# Shaping a minibinder for a HAD-type hydrolase

An arginine flanked by two glutamates marks this site on a TIGR01458 family HAD-type hydrolase, where loops and helices form a highly charged surface. The binder is a 94-residue miniprotein. All structures and outcomes here are computed, so the rankings express predicted interface quality, untested by experiment.

Target sequence: MDKKSLSIKGIIFDIDGVLEFQGKVYDGAIETINSLRDKGIVLRFLTNSTLKSRKSCADKLKKRGFRIFEDEVITASYATALYLKKLNPESCWVMLEREGLNEFRNFTQDMENPEYIVVGDNRSNFDFNHLNKALRLLLKGAKLIAMSSGLVDSSMGNIELDVGSWAQMLERASGVKGVYIGKPNPYVFELALKSMNLDKNEVVMVGDQISTDIKGAKNVGIRSILLKTGEFDERDLNSDIKPDFIFDSIRDIPKIL

Starting binder: SRRSDRDPDDVDPETTIEALRIFAEQSRKGTGNGGTPKAADAFAAAADQLDRAARGEVDLDSVELPDPAGMNAADKSALDAARQVRRQLRALRR

Predicted structure:
């Protein structure tokens, strides 16, 4: 590639499958992120995690040796809280657990008559009674928001249902269409881009999944790098959705500079 | 999805303590996260004691965590978070 044709000043990184996977930091990931920062590259981190707040996500990465800051991190729970704030709801039922709850501290919670049902990872509370309650509230006029659209999560070494599966079950049963906040929705990419104060042609998205990272970058008109790590599968190379670059390792990212 | 979120060991204890307080308040009100009203006061007390221990105001080894007997899945998940905070605070005492 001709360096004169690229003017990259900002990079949006996915976290899982890019910086770390299944509890293990990828070789060279810390050094690459810290080096990019030393070169003055504007960094953002965009994850479909619902269980983490911005702070808890940043804290985890800092303790692993990454030089990152809380205001550079966009979690699905944080993005959903911003989206929900603009709606100014009278009440909501936020189906979530762990540190992501911190993003919703200032909303009026009401499981009995919510204006919005907001689905995140609440697997400790998903049972027949709670899911049926959500269904009945949707049938009575509650609106549906889902923090992310993924159906299956294998990042912890097991195959587990993800937020999109719970949201789609409720959609199909109720007939109420939900708004899905996380990647590949342009909303979360636009949050990152606005905070970077760069032109779109100066920014690249780095991810390991076609359906979220690369598709989302395409949806907002930024270039993309697919890493052959994490959730990457060789069949992804046959996708109609094409990344601008494909690399084997996060160590290769500086090659675009 | 990217859900290594269930390994909280690298999160600052203050952030997890805040989540435990929110969980306890929701459990007390019966407003959605599955925790039981019976356990809510114990989780609130544990969060307060862990917070004080983090500030050096009480002995960390004197902090009592809620009794796991009879807990549902949501309460057990919160208890795991509280245990993780206590482990982190022990590691930071030096």
């Amino acid at each position: 590639m001709d360096k004169k044709s690229l003017s990259i000043k900002g990079i949006i990184f996915d976290i899982d499958g890019v910086l770390e996977f299944q509890g293990k930091v990828y070789d060279g990931a810390i050094e690459t992120i810290n080096s990019l920062r030393d070169k003055g590259i504007v960094l953002r981190f965009l994850t479909n995690s619902t269980l983490k707040s911005r702070k808890s996500c940043a804290d985890k990465l800092k303790k692993r040796g990454f030089r990152i800051f809380e205001d550079e991190v966009i979690t699905a729970s944080y993005a959903t809280a911003l989206y929900l704030k603009k709606l100014n709801p009278e009440s909501c039922w936020v189906m979530l657990e762990r540190e992501g709850l911190n993003e919703f501290r200032n909303f009026t919670q009401d499981m009995e008559n919510p204006e919005y049902i907001v689905v995140g990872d609440n697997r400790s509370n998903f049972d027949f009674n709670h899911l049926n309650k959500a269904l009945r509230l949707l049938l009575k006029g509650a609106k549906l928001i889902a923090m992310s659209s993924g159906l299956v999560d294998s990042s912890m070494g097991n195959i587990e249902l993800d937020v999109g599966s719970w949201a789609q079950m409720l959609e199909r049963a109720s007939g109420v269409k939900g708004v899905y906040i996380g990647k590949p929705n342009p909303y979360v990419f636009e949050l990152a881009l606005k905070s970077m104060n760069l032109d779109k042609n100066e920014v690249v998205m780095v991810g390991d999944q076609i359906s979220t990272d690369i598709k989302g970058a395409k949806n907002v008109g930024i270039r993309s790098i697919l890493l052959k790590t994490g959730e990457f599968d060789e069949r992804d190379l046959n996708s109609d959705i094409k990344p601008d670059f494909i690399f084997d390792s996060i160590r290769d990212i500086p090659k675009i500079l | 999805s990217r859900r290594s979120d269930r390994d909280p060991d690298d999160v600052d204890p203050e952030t997890t303590i805040e989540a435990l307080r929110i969980f306890a308040e929701q459990s007390r009100k019966g407003t959605g996260n599955g925790g039981t009203p019976k356990a809510a006061d114990a989780f609130a007390a544990a969060a307060d004691q862990l917070d004080r221990a983090a500030r050096g105001e009480v002995d960390l080894d004197s902090v009592e965590l809620p009794d796991p007997a009879g807990m549902n899945a949501a309460d057990k998940s919160a208890l795991d978070a509280a245990r993780q905070v206590r482990r982190q605070l022990r590691a930071l005492r030096r």

Each mutant is built on and compared with the baseline, the best design so far.

## T15L + F23L

T15, in binder helix 2, hydrogen-bonds to target K55 and lies against S56 and E99, while F23 makes no steady contact. What do two leucines do?

The mutant ranks worse and has no reliable pose. Leucine may suit the polar surroundings of position 15 poorly, though F23L could also contribute.

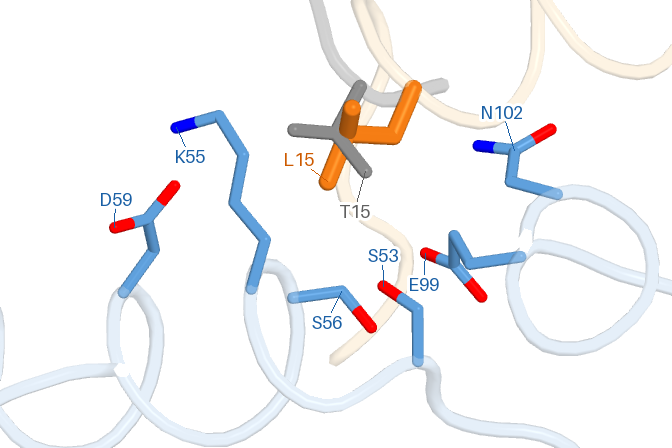
T15L near target K55, S56 and E99, with the old side chain gray, the new one orange and target residues blue. These views use one predicted model apiece and draw its polar contacts as dashes; only those that persist from model to model count as bonds in the text.

## Q26N + A91R

Q26 in helix 2 grazes target L101 and Q109, and A91 in helix 4 has no steady partner. How does changing both play out?

Predicted affinity increases, and both mutations enter the baseline. N26 only brushes Q109 and R91 makes no lasting contact, so neither explains the gain directly. Elsewhere, binder R2 gains a salt bridge to target D162, while binder D5 loses one to target K52.

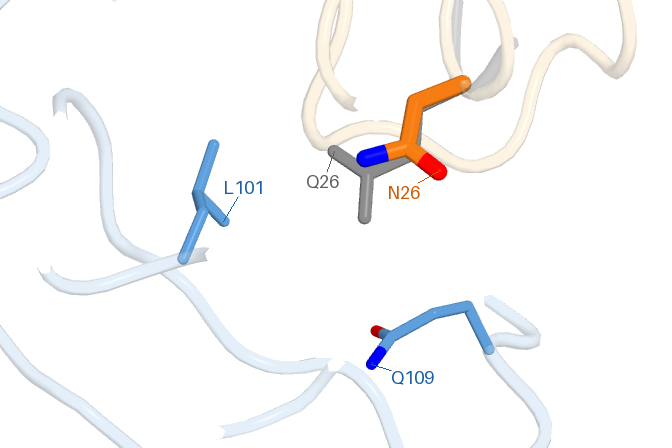
Q26N beside target L101 and Q109.

## S1Y + D10S

The binder's S1 only skims the target, whereas its loop residue D10 touches target K60 and forms a salt bridge with R64. What follows from adding a ring and removing a charge?

Predicted affinity holds about level, and the baseline stays. Y1 rests on target S155, while S10 loses the bridge but gains a backbone hydrogen bond to target K52. These changes may cancel out.

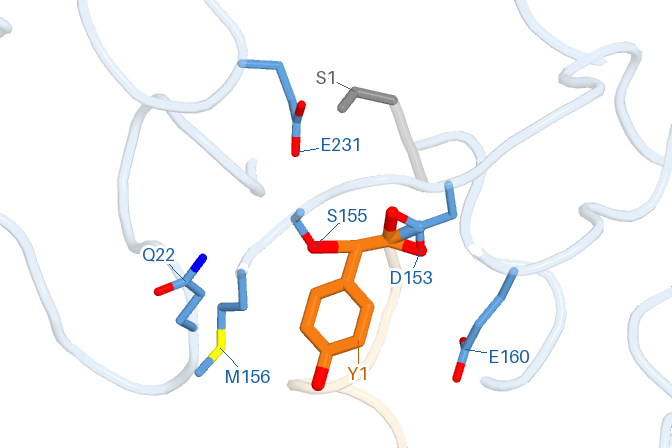
S1Y near target S155 and M156, with the old binder laid onto the new pose.

## D12E + A19E

Binder loop residue D12 sits against the like-charged target D59. A19 in helix 2 touches target R98 and has a backbone hydrogen bond to N102. How do glutamates fare here?

Predicted affinity decreases sharply, with no dependable pose. E12 keeps the unfavorable charge and E19 may crowd a close contact, so either could be responsible.

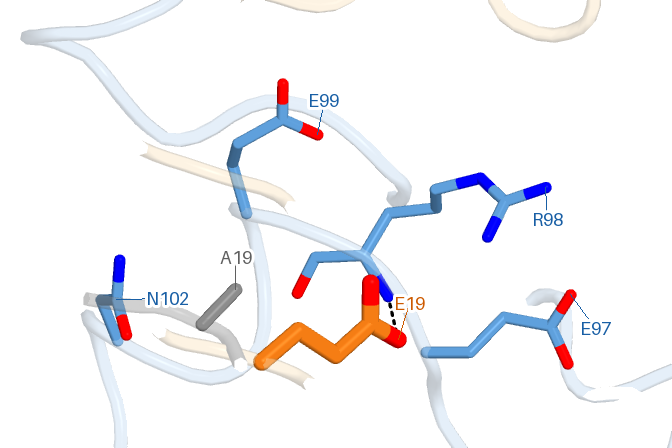
A19E among target E97, R98, E99 and N102.

## N26Q + G34R

Binder N26 brushes target Q109, and the loop glycine G34 brushes target N125. What do longer side chains bring?

The mutant ranks far worse and cannot be placed with confidence. Since the starting design docks with Q26, suspicion falls on G34R, which may add too much bulk or restrict the loop's backbone.

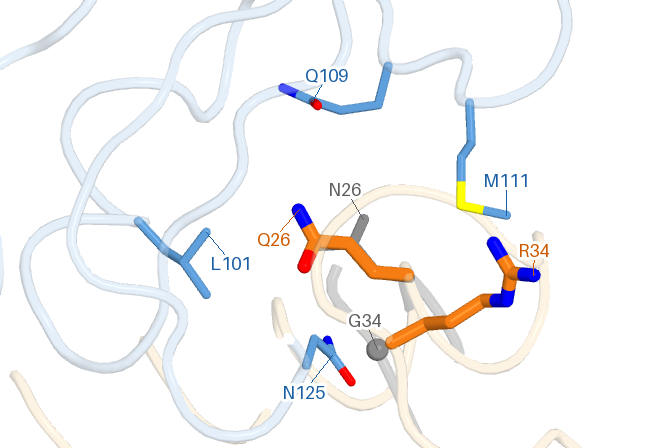
G34R and N26Q laid onto the earlier pose, near target Q109, M111 and N125.

## R3H + E18A

R3 in helix 1 forms a salt bridge with target E231 and touches F21 and S155. E18 in helix 2 hydrogen-bonds to target N102. What happens when both charged residues are replaced?

The pair is predicted to diminish binding greatly, and no clear pose emerges. Alanine cannot make the side-chain hydrogen bond, and a mostly neutral histidine is a poor salt-bridge partner. Either loss might matter.

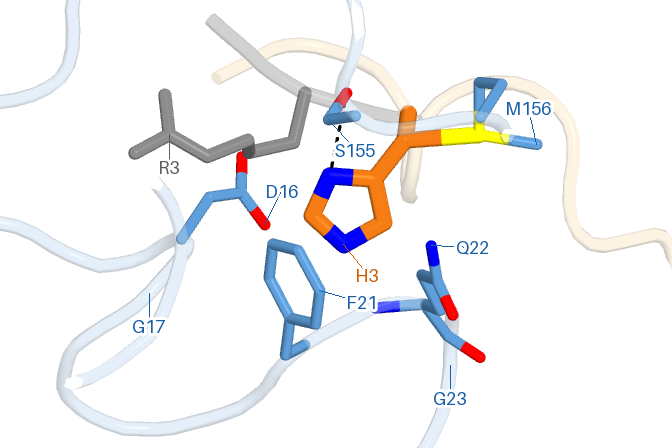
R3H near target D16, F21 and S155.

## D12N + T16Q

Binder D12 still faces target D59, and T16 in helix 2 hydrogen-bonds to target E99. How do two amides compare?

Predicted affinity increases greatly, making this the new baseline. N12 hydrogen-bonds to D59 and has a backbone hydrogen bond to E99, while Q16 simply rests against E99. Turning repulsion into a hydrogen bond is a plausible cause, although the two mutations are not tested separately.

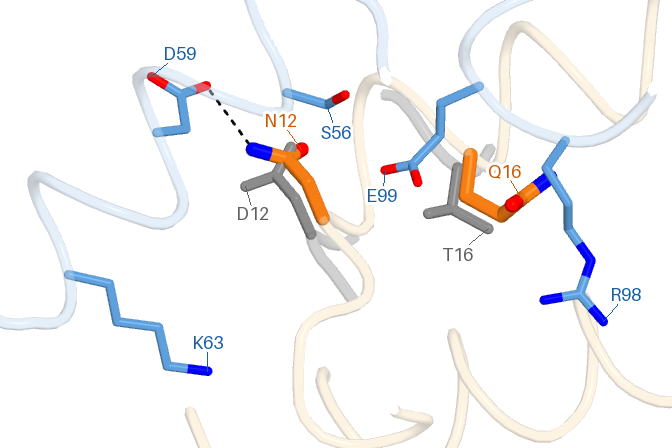
D12N and T16Q with target D59, R98 and E99.

## S77T

S77 in helix 4 lightly touches target E97, R98 and S124. What difference does one methyl group make?

The mutant ranks far worse, without a trustworthy pose. Such light contacts do not explain this, though threonine's branching may fit the helix poorly.

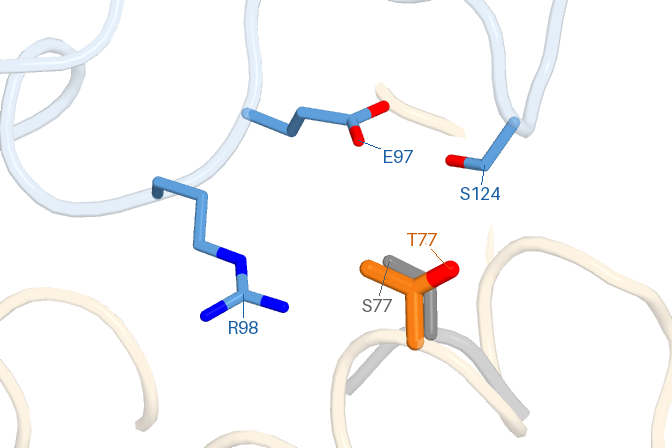
S77T beside target E97, R98 and S124.

## E18L + T31E

Binder E18 now forms a salt bridge with target R105 as well as its hydrogen bond to N102. T31, in a binder loop, leans on target Q109. What if one position loses an acid and the other gains one?

Predicted affinity decreases steeply. The pose shifts, with L18 against target L101 and R105 and E31 just reaching target E112. Binder D5 regains its salt bridge, but D10 loses its own and N12 loses its bond to target D59. Nonpolar packing may be unable to replace the polar links that position the binder.

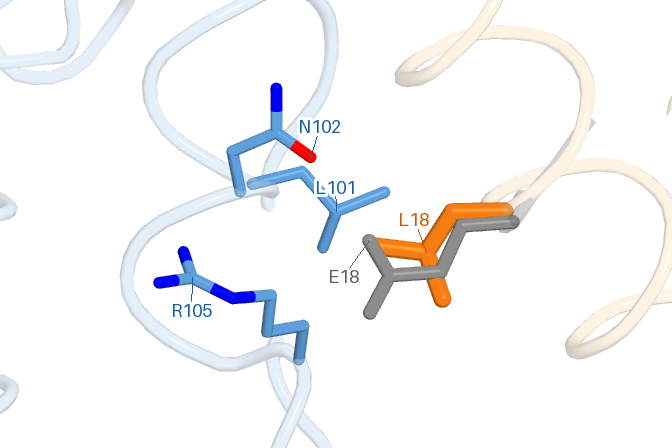
E18L near target L101, N102 and R105, with the old binder laid onto the new pose.

## E18N + A19G

Binder E18 holds target N102 and R105, and its neighbor A19 has a backbone hydrogen bond to N102. How do smaller residues perform?

They are predicted to diminish binding severely, leaving the pose uncertain. Asparagine lacks the charge to pair with R105, and glycine tends to loosen helices, so both are suspects.

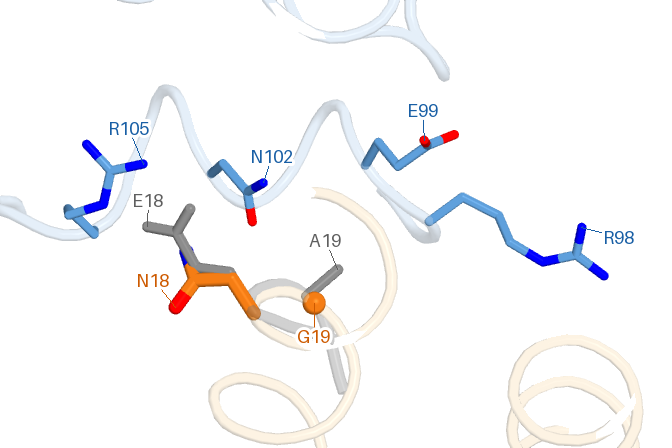
E18N and A19G laid onto the earlier pose, near target N102 and R105.

## Q16H

Binder Q16 lies against target E99. What does histidine do in its place?

The mutant ranks far worse and finds no convincing pose. A rigid ring may fit this spot less well than flexible glutamine or small threonine.

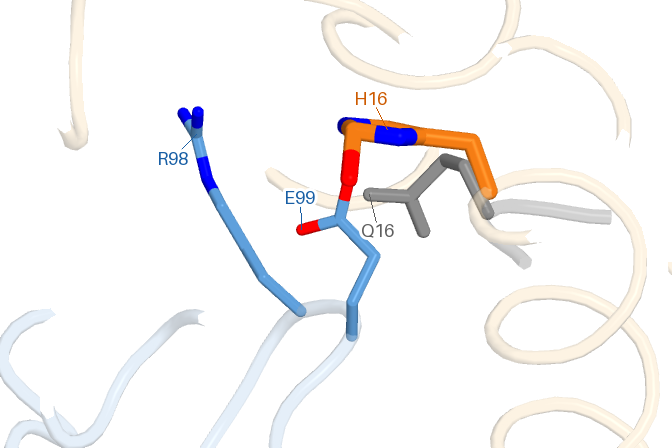
Q16H beside target R98 and E99.

## T15E

Binder T15 now hydrogen-bonds to target E99 and touches K55 and S56. How does an acid fare near both a lysine and a glutamate?

The mutation is predicted to boost binding and joins the baseline. E15 gives up the hydrogen bond to E99 but makes new ones to target S53 and N102, while binder E18 loses its bond to N102. The longer polar side chain probably reaches more partners, and nearby K55 may offset its charge.

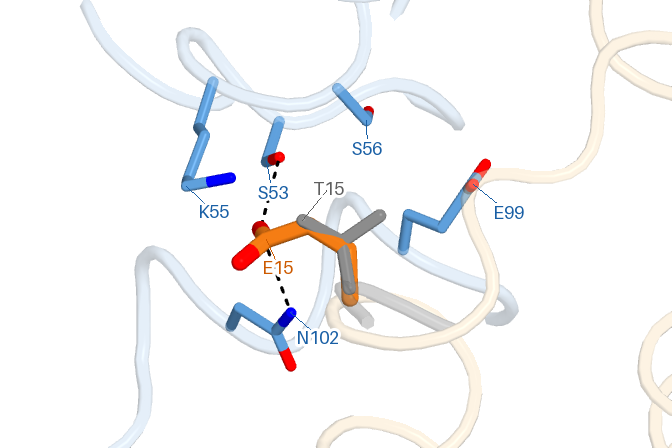
T15E among target S53, K55, E99 and N102.

## S27F

S27 in helix 2 has no steady contact with the target. Does a phenylalanine there matter?

Predicted affinity decreases sharply, and the pose becomes unreliable. Interface contacts offer no explanation, but the ring might disturb the binder's own fold.

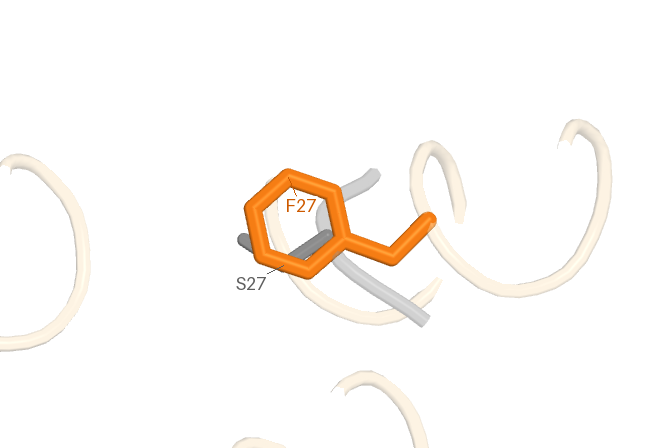
S27F, with no target residue close enough to draw.

## Q16V + F23Y

Binder Q16 now touches both R98 and E99 on the target, while F23 still lacks a steady partner. What comes of valine and tyrosine?

The mutant ranks worse. V16 keeps only the E99 contact, and Y23 merely grazes target L101. Valine's shorter reach may be the cost, though F23Y cannot be excluded.

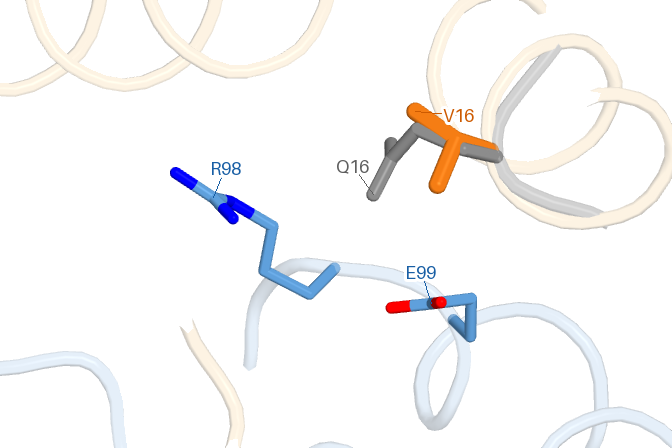
Q16V beside target R98 and E99.

## R2K

R2 in helix 1 now only skims target residues such as D16, D153 and D162. Does lysine behave differently?

The ranking is essentially unchanged, and the baseline keeps arginine. K2 forms a salt bridge with D162, which suggests that this pairing adds little.

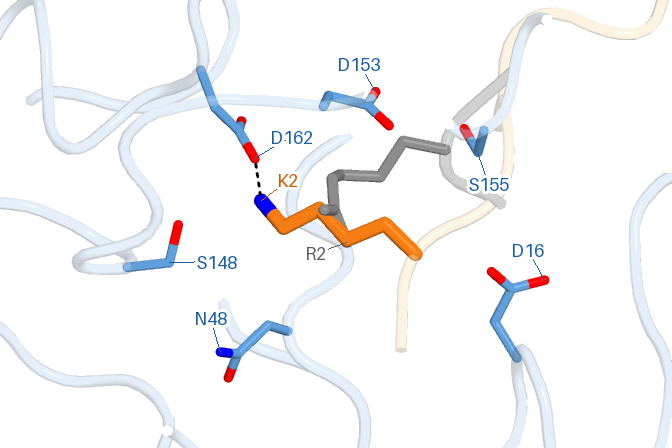
R2K near target D16, D153 and D162, with the old binder laid onto the new pose.

## A74F + D80I

In binder helix 4, A74 grazes target S124 and N125, and D80 forms a salt bridge with target R98. What do large hydrophobic residues do here?

They are predicted to diminish binding strongly, with no secure pose. Isoleucine cannot pair with R98 and phenylalanine may crowd the target loop, but their effects cannot be separated.

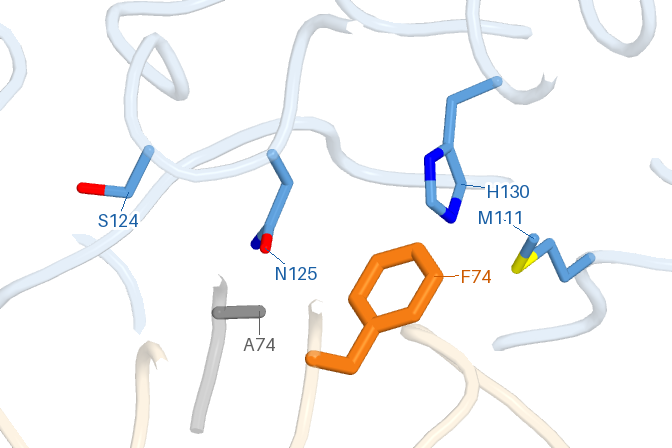
A74F near target S124, N125 and H130.

## D51E

D51 in helix 3 has no lasting target contact. What does a longer acid change?

Predicted affinity stays about the same, so the mutation is not kept. E51 also has no steady partner, which probably explains the tolerance, although binder S77 gains a backbone hydrogen bond to target R98.

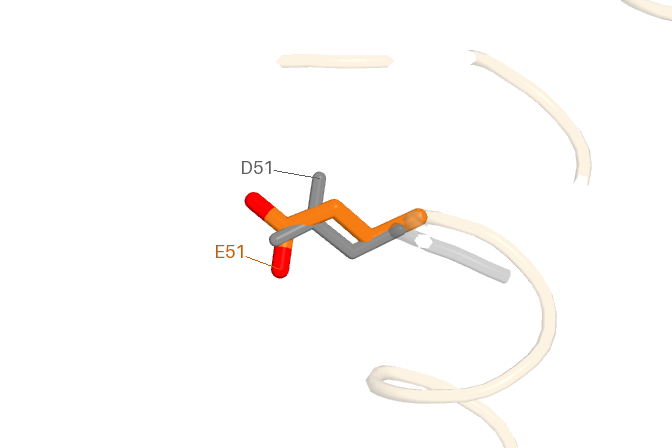
D51E, with no target residue near enough to show.

## Q26N + A91R + D12N + T16Q + T15E

The best design carries these five mutations. It ranks far better than the start, and its interface is predicted with confidence.

Final binder: SRRSDRDPDDVNPEEQIEALRIFAENSRKGTGNGGTPKAADAFAAAADQLDRAARGEVDLDSVELPDPAGMNAADKSALDAARQVRRQLRRLRR

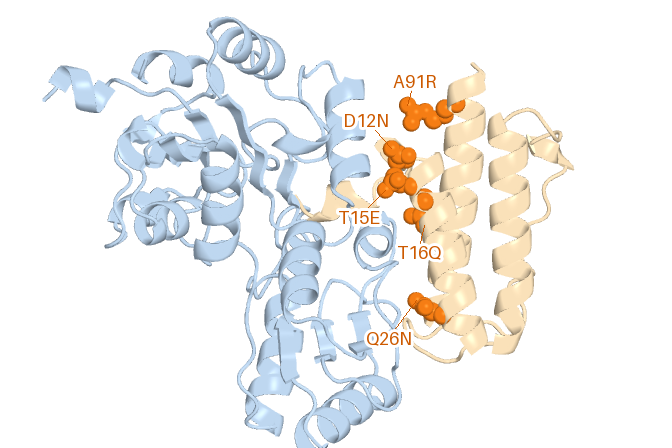
The final complex, with the target pale blue, the binder pale orange and the side chains changed from the start as orange spheres.

The predictions favor a polar interface centered on helix 2 and the loop before it. They prefer a neutral amide at binder position 12 facing target D59, glutamate at 15 reaching target S53 and N102, and flexible glutamine at 16 against target R98 and E99. They also favor keeping glutamate at 18 for target R105 and alanine at 19, although the evidence at 12, 18 and 19 comes from paired mutations.

Around this core, modelled salt bridges join binder R6 to target E97 and D121, binder D10 to target R64, and binder D80 to target R98, though the D10 bridge appears replaceable. The predictions argue against an acid facing target D59, hydrophobic replacements at 15, 16, 18 or 80, a ring at 16, and added bulk at 27 or 77.